# Shaping a nanobody against the MPST-4 rhodanese domain

The starting design was a 113-residue nanobody set against a largely helical face of the rhodanese domain of MPST-4, a putative thiosulfate sulfurtransferase from Caenorhabditis elegans. Every structure and binding outcome described here was computed rather than measured.

Target sequence: NFGNIRILDASWTFKPKADVAEYKAKYYNKFGVGMNELKNPEYLAEHINGAAHFNFDIAYYPSEDERFTLYTPEEFSSYVKRLGVFNGDHLVIYGRGKDGGMAAASRAYWTFRYYGYTTVSVLNGGIEAFKLAQGVVQS

Starting nanobody: DVQLVESGGGLVQPGGSLRLSCAASESISRYLVNAWYRQGPGEQRELVAVIFNNGRTDYADSVKGRFTISRDNAKNMVYLLMSNLRPEDTAVYYCNRDGGGPWGQGTQVTVSS

Computed backbone of the complex, before any changes:
Amino acid sequence: NFGNIRILDASWTFKPKADVAEYKAKYYNKFGVGMNELKNPEYLAEHINGAAHFNFDIAYYPSEDERFTLYTPEEFSSYVKRLGVFNGDHLVIYGRGKDGGMAAASRAYWTFRYYGYTTVSVLNGGIEAFKLAQGVVQS
Amino acid sequence: DVQLVESGGGLVQPGGSLRLSCAASESISRYLVNAWYRQGPGEQRELVAVIFNNGRTDYADSVKGRFTISRDNAKNMVYLLMSNLRPEDTAVYYCNRDGGGPWGQGTQVTVSS
């Protein structure tokens, strides 16, 4: 069996921390709602063909002391399954913009490693380098 | 809205040690990830080490066992202790957090006999 390759776009647009109480009421552990309402315009405009969006505004939740608080492993698994991530997949994470979005991509990379996903890598140079190498993108 | 200043670089002989520092303008415990990166001559920036807000750490294979990331929440400092340095560790070292923001100027580490 060949392992499936799962491409994740780690694009995140900097913004002020969400109101903790409001986020908890509307989005906490409600990943479907978050995916419908917390869309990223850069991802929607262009992403690598087949890439799902690993959205920092959904994958984590704000708490009083932390902007990006980790979910339990079970909750995190529930989120990433909605992105098509399953055990045994080879995860390839990329970013965009200056330096190929290395900071955003690496945060996602370290997060997956935190949860025990060891077959994960970062695409050097992000979507920009992928396109220069004749990669297919979509909107 | 967070400013990061790297320091502690310098010229060191192979086998030597250096401690890099990353000063932050607000609490480092506020962010899930505080991490070190490096960029060698003609190379792309690469991951080096990470410390999570709960204290867990992880490292690139190339530095595992030689480098140690740590933090001091009271001083809003993140550190990288580099031991047994090799010429291939020569790079500009950067810190960053939480999926990014502008990179700082970095701190140059040069390992040369």

Residues are numbered sequentially along each chain, not by an antibody scheme. The nanobody's Val33, Leu47, Val50 and Phe52 gathered around target Trp110, while its Phe52, Asn54 and Arg56 met target Tyr114. Its Leu32 rested on target Leu70, and its Asp58 and Asp98 formed salt bridges with target Arg113 and Arg107, respectively.

## p.Arg56Lys/p.Gly100Glu

This mutant was predicted to be a much better binder. In CDR2, Lys56 lay against target Tyr114 as arginine had. In CDR3, Gly100 had only grazed target Ala103, whereas the longer Glu100 reached target Trp12. The nanobody also gained Leu32 packing on target Phe68 and hydrogen bonds from Trp103 to target Asp99 and from the Asp98 backbone to target Arg107. Neither substitution could be credited alone, and both entered the working design.

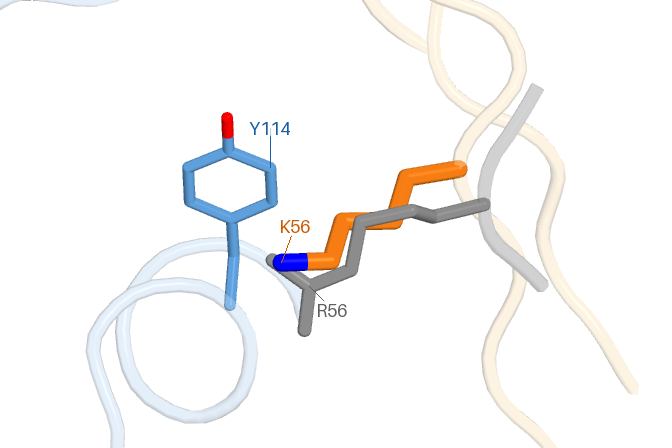
The p.Arg56Lys substitution beside target Tyr114, with the old side chain gray, the new one orange and the target blue. Here and below, any dashes link polar atoms that lie close in one sampled model; the text follows the consensus of the predictions, so the two can differ.

## p.Asn53Ser/p.Asp98Gln

Predicted binding with p.Asn53Ser/p.Asp98Gln worsened sharply, and no reliable pose emerged. Nanobody Asn53 had hydrogen-bonded to target Glu66, which serine could in principle also do. Neutral glutamine could not reproduce the Asp98 salt bridge to target Arg107, making it the likelier cause.

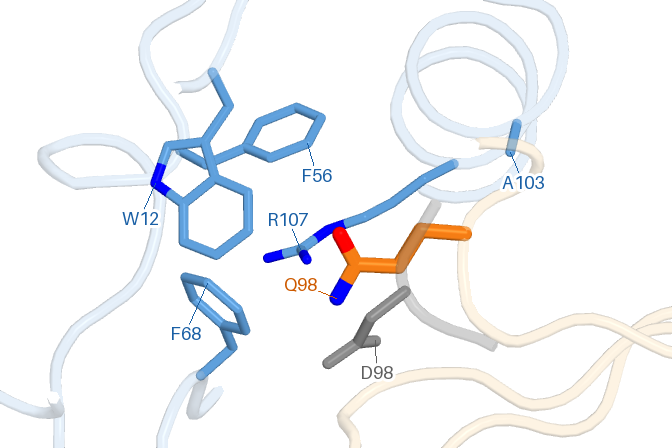
The p.Asp98Gln substitution, overlaid on the earlier pose near target Ala103 and Arg107.

## p.Arg30Gly/p.Asp58Asn

Under p.Arg30Gly/p.Asp58Asn, computed affinity fell steeply, leaving the placement uncertain. CDR1 Arg30 had only brushed target Asp65 and Arg67, but Asp58 had packed on target Trp110 and paired with Arg113. Asparagine kept that shape without the charge, which plausibly mattered, although glycine might also have loosened CDR1.

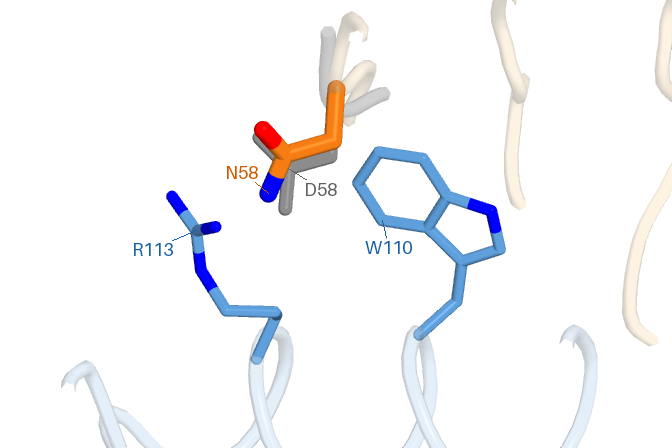
The p.Asp58Asn substitution with target Trp110 and Arg113.

## p.Phe52Leu/p.Tyr59Leu

There was reason to expect much weaker binding from p.Phe52Leu/p.Tyr59Leu, which could not be placed with confidence. The Phe52 ring had lain against target Trp110, Thr111 and Tyr114, while nanobody Tyr59 scarcely met the target. Leucine probably fitted this aromatic patch less well than a flat ring.

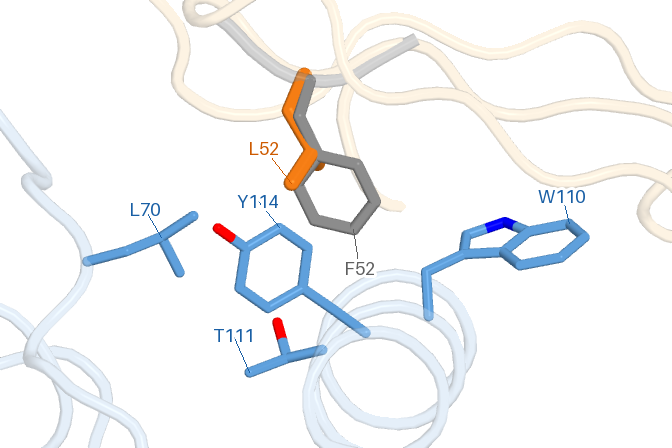
The p.Phe52Leu substitution, overlaid on the earlier pose among target Trp110, Thr111 and Tyr114.

## p.Asn34Met/p.Asp98Gln/p.Gly99Leu

This mutant was modelled as a far poorer binder, with no dependable pose. Nanobody Asn34 had made no lasting contact, and Gly99 had only skimmed target Ala103 and Ala104. Suspicion again fell on removing the charge that paired with target Arg107.

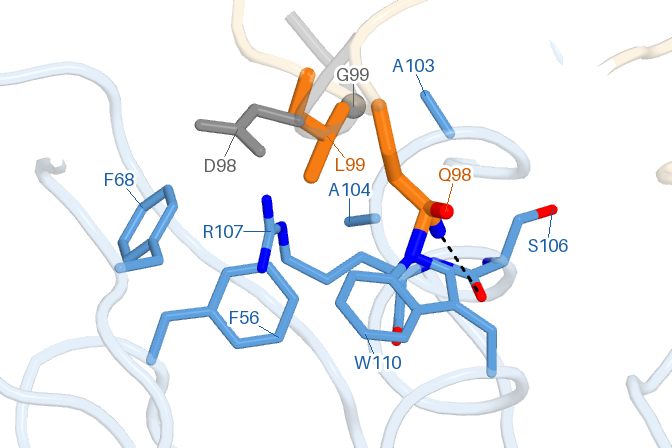
The p.Asp98Gln/p.Gly99Leu substitutions near target Phe56, Ala104 and Arg107.

## p.Leu32Val/p.Phe52Leu/p.Gly99Tyr

Modelled binding with these substitutions worsened greatly, and the pose was unresolved. Nanobody Leu32 had covered target Tyr60, Phe68 and Leu70. Shortening it while removing the Phe52 ring probably thinned the hydrophobic interface, and the bulky tyrosine in CDR3 might have added crowding.

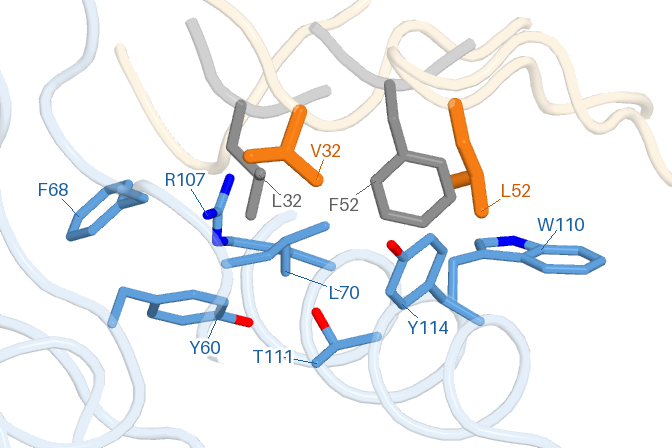
The p.Leu32Val/p.Phe52Leu substitutions near target Phe68, Leu70, Trp110 and Tyr114.

## p.Tyr59Trp/p.Glu100Val

Under p.Tyr59Trp/p.Glu100Val, predicted affinity dropped markedly, and no convincing complex formed. Short, branched valine might not have reached target Trp12 as Glu100 had. Tryptophan enlarged a position only lightly touching target Trp110 and Arg113, and the contacts did not reveal which change mattered.

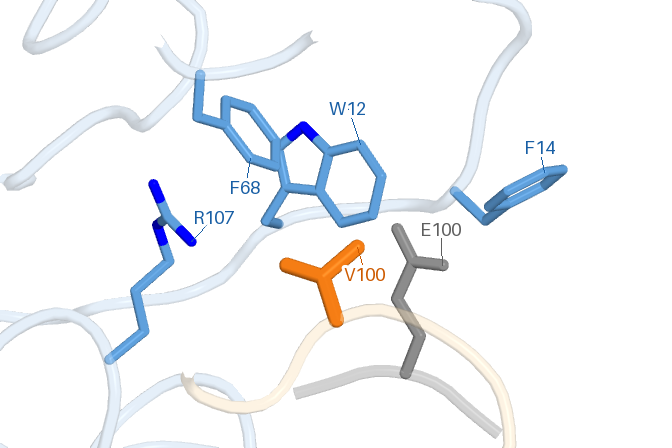
The p.Glu100Val substitution near target Trp12 and Phe68.

## p.Val50Ala/p.Asn53Ser/p.Gly99Leu

There was reason to expect stronger binding from this mutant. Ala50 still packed on target Trp110, and Ser53 kept the hydrogen bond to target Glu66. Where glycine had offered no side chain, Leu99 nestled among target Trp12, Phe56, Phe68, Ala104 and Arg107. Filling this largely hydrophobic pocket was the likeliest benefit, though it was not isolated. Nanobody Leu47 also reached target Met102, while the Asp98 backbone hydrogen bond was lost.

All three substitutions joined the working design. Because Ser53 and Leu99 were tolerated here, their earlier poor showing pointed further toward p.Asp98Gln.

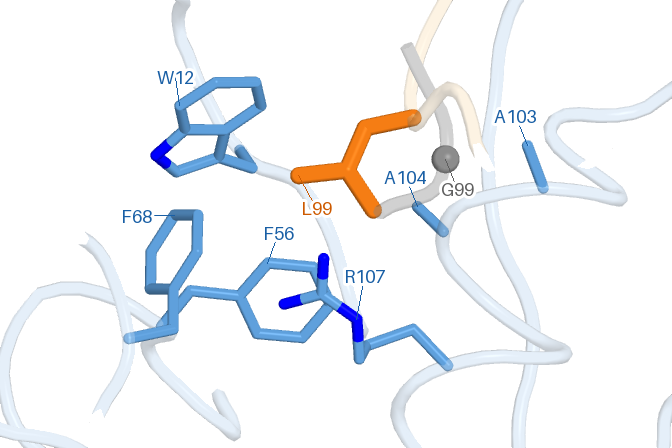
The p.Gly99Leu substitution among target Trp12, Phe56, Phe68, Ala104 and Arg107.

## p.Ala50Val/p.Lys56Arg/p.Leu99Gly

This mutant was computed to be a much worse binder and lacked a trustworthy pose. Glycine withdrew the side chain from the pocket, and arginine replaced a lysine that by now hydrogen-bonded to the backbone of target Tyr114. Yet all three residues had been present in the starting complex, so these contacts did not fully explain the collapse.

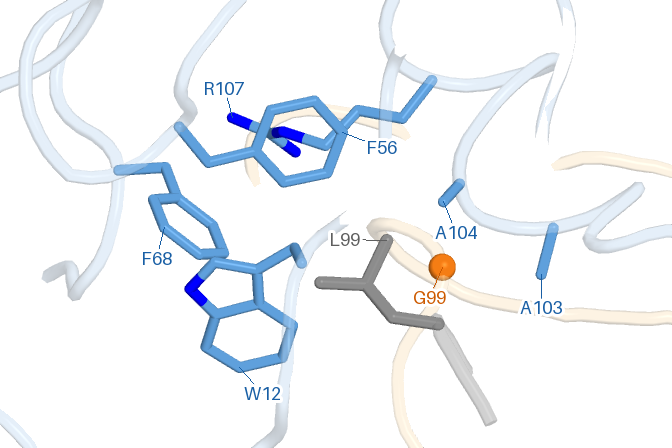
The p.Leu99Gly substitution near target Trp12, Phe56 and Phe68.

## p.Ala50Leu/p.Phe52Val/p.Lys56Tyr

Expected binding with these CDR2 substitutions worsened severely, with no clear placement. Leucine added bulk against target Trp110, valine removed the ring shared by target Trp110 and Tyr114, and tyrosine replaced the flexible lysine beside that same Tyr114. Any of these could have spoiled the fit.

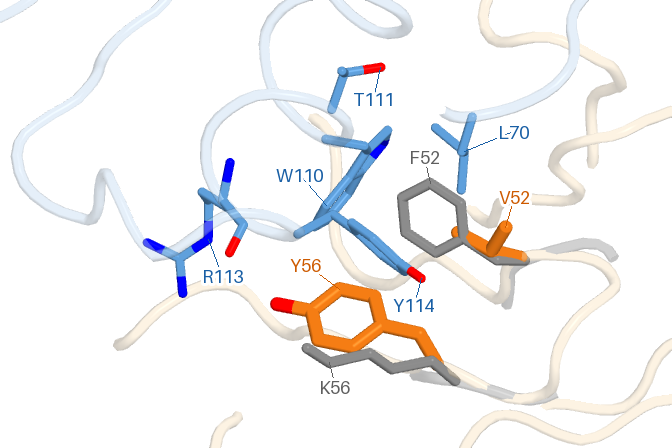
The p.Phe52Val/p.Lys56Tyr substitutions, overlaid on the earlier pose near target Trp110 and Tyr114.

## p.Leu32Phe/p.Ala50Leu

Under p.Leu32Phe/p.Ala50Leu, modelled affinity went far down, and the pose became uncertain. Leu32 had fitted among target Tyr60, Phe68, Leu70 and Arg107, and Ala50 against target Trp110. Both substitutions enlarged side chains already in contact, suggesting overcrowding.

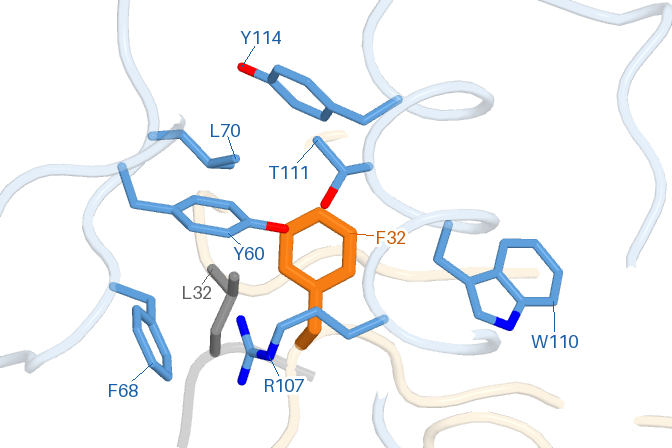
The p.Leu32Phe substitution among target Tyr60, Phe68, Leu70 and Arg107.

## p.Leu32Val/p.Tyr59Lys

There was reason to expect far weaker binding from p.Leu32Val/p.Tyr59Lys, although a pose persisted. Val32 retained target Tyr60, Phe68 and Leu70 but fell short of Arg107. Nanobody position 59 lost the backbone hydrogen bond it had acquired to target Arg113, and lysine brought a possibly repulsive charge near that arginine. New packing by nanobody Ala35 and Trp103 apparently did not compensate.

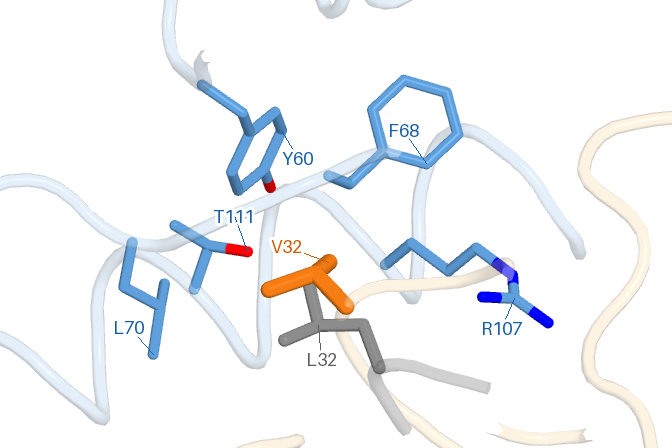
The p.Leu32Val substitution near target Tyr60, Phe68, Leu70 and Arg107.

## p.Asn54Trp/p.Tyr59Met

This mutant was predicted to be a far worse binder and settled into no reliable pose. Asn54 had hydrogen-bonded to target Tyr114, a role that bulky tryptophan seemed poorly shaped to fill. Tyr59 had bonded to target Arg113 through its backbone, so any harm from methionine was presumably indirect.

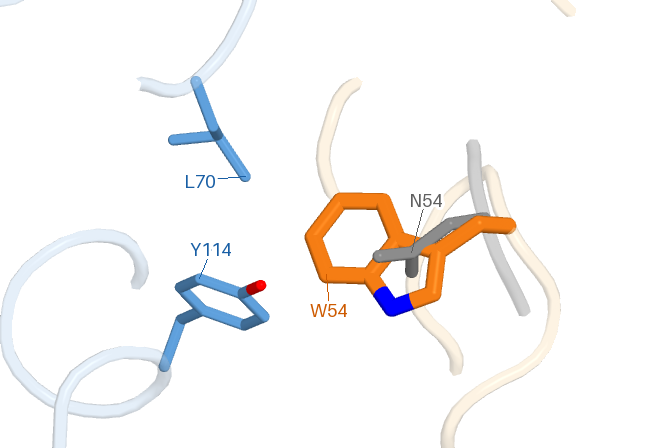
The p.Asn54Trp substitution near target Leu70 and Tyr114.

## p.Ala50Val/p.Lys56Arg/p.Asp58Glu

Computed binding with these substitutions worsened greatly, and the nanobody shifted. Val50 still met target Trp110, but Arg56 left target Tyr114 for the Arg113 backbone. Glu58 kept the salt bridge to target Arg113 while losing aspartate's packing on it and on Trp110. Nanobody Leu32 moved from target Tyr60 and Arg107 toward Trp110 and Tyr114. Preserving charge was apparently insufficient when all three side chains grew.

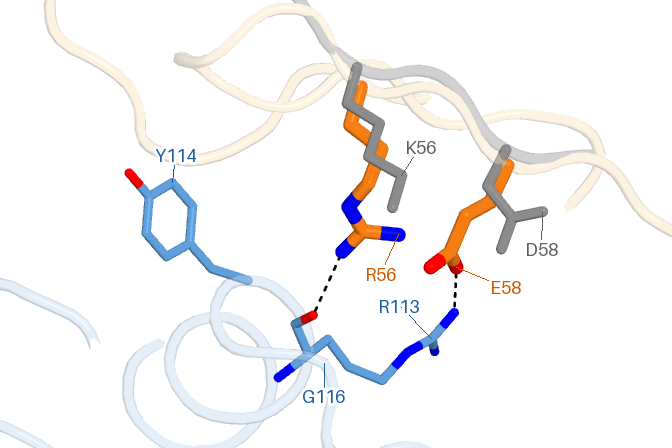
The p.Lys56Arg/p.Asp58Glu substitutions near target Arg113 and Tyr114, with the earlier nanobody overlaid on the new pose.

## p.Val33Ile/p.Asn34Met

Under p.Val33Ile/p.Asn34Met, predicted affinity went up. In the working design, Val33 had only grazed target Trp110, whereas isoleucine, one carbon larger, packed on both Trp110 and Arg107. Met34, like asparagine, made no lasting target contact. The added packing was the plainer explanation, though methionine might have helped from within the nanobody. Both substitutions were kept.

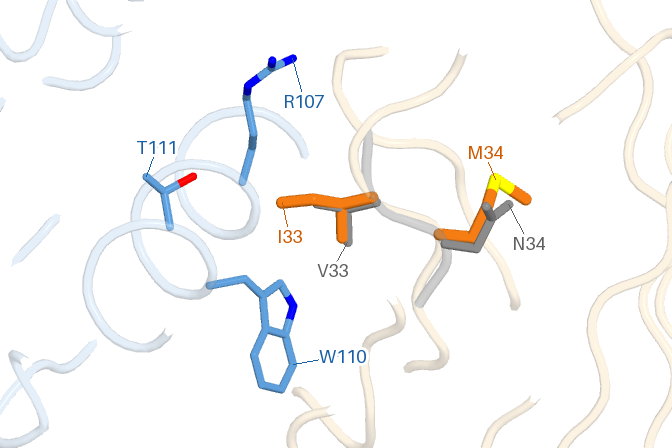
The p.Val33Ile/p.Asn34Met substitutions near target Arg107, Trp110 and Thr111.

## The final design

That mutant was the best overall, with a confidently modelled interface and far better predicted binding than the start. It carried p.Val33Ile/p.Asn34Met/p.Val50Ala/p.Asn53Ser/p.Arg56Lys/p.Gly99Leu/p.Gly100Glu.

Final nanobody: DVQLVESGGGLVQPGGSLRLSCAASESISRYLIMAWYRQGPGEQRELVAAIFSNGKTDYADSVKGRFTISRDNAKNMVYLLMSNLRPEDTAVYYCNRDLEGPWGQGTQVTVSS

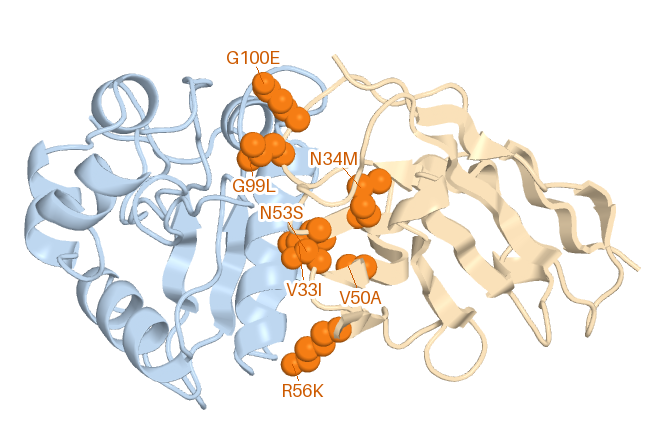
The final complex, with the target pale blue, the nanobody pale orange and side chains differing from the start as orange spheres.

## What the target asked of a binder

The predictions favored closely fitted hydrophobic packing around target Trp110 and Tyr114, supplied by nanobody Ile33, Leu47, a small Ala50 and an aromatic Phe52. They also favored leucine at nanobody position 99, in the pocket lined by target Trp12, Phe56 and Phe68, and at position 32, against target Tyr60 and Leu70.

Around this core, they favored aspartates at nanobody positions 58 and 98 to pair with target Arg113 and Arg107. Nanobody Asn54 and Lys56 hydrogen-bonded to target Tyr114, while either serine or asparagine at position 53 served target Glu66.

Because substitutions always came in groups, these preferences remained inferences. The predictions argued against neutralizing either aspartate, removing the Phe52 ring, resizing Leu32, replacing Tyr59, or putting bulky side chains at nanobody positions 50 and 54.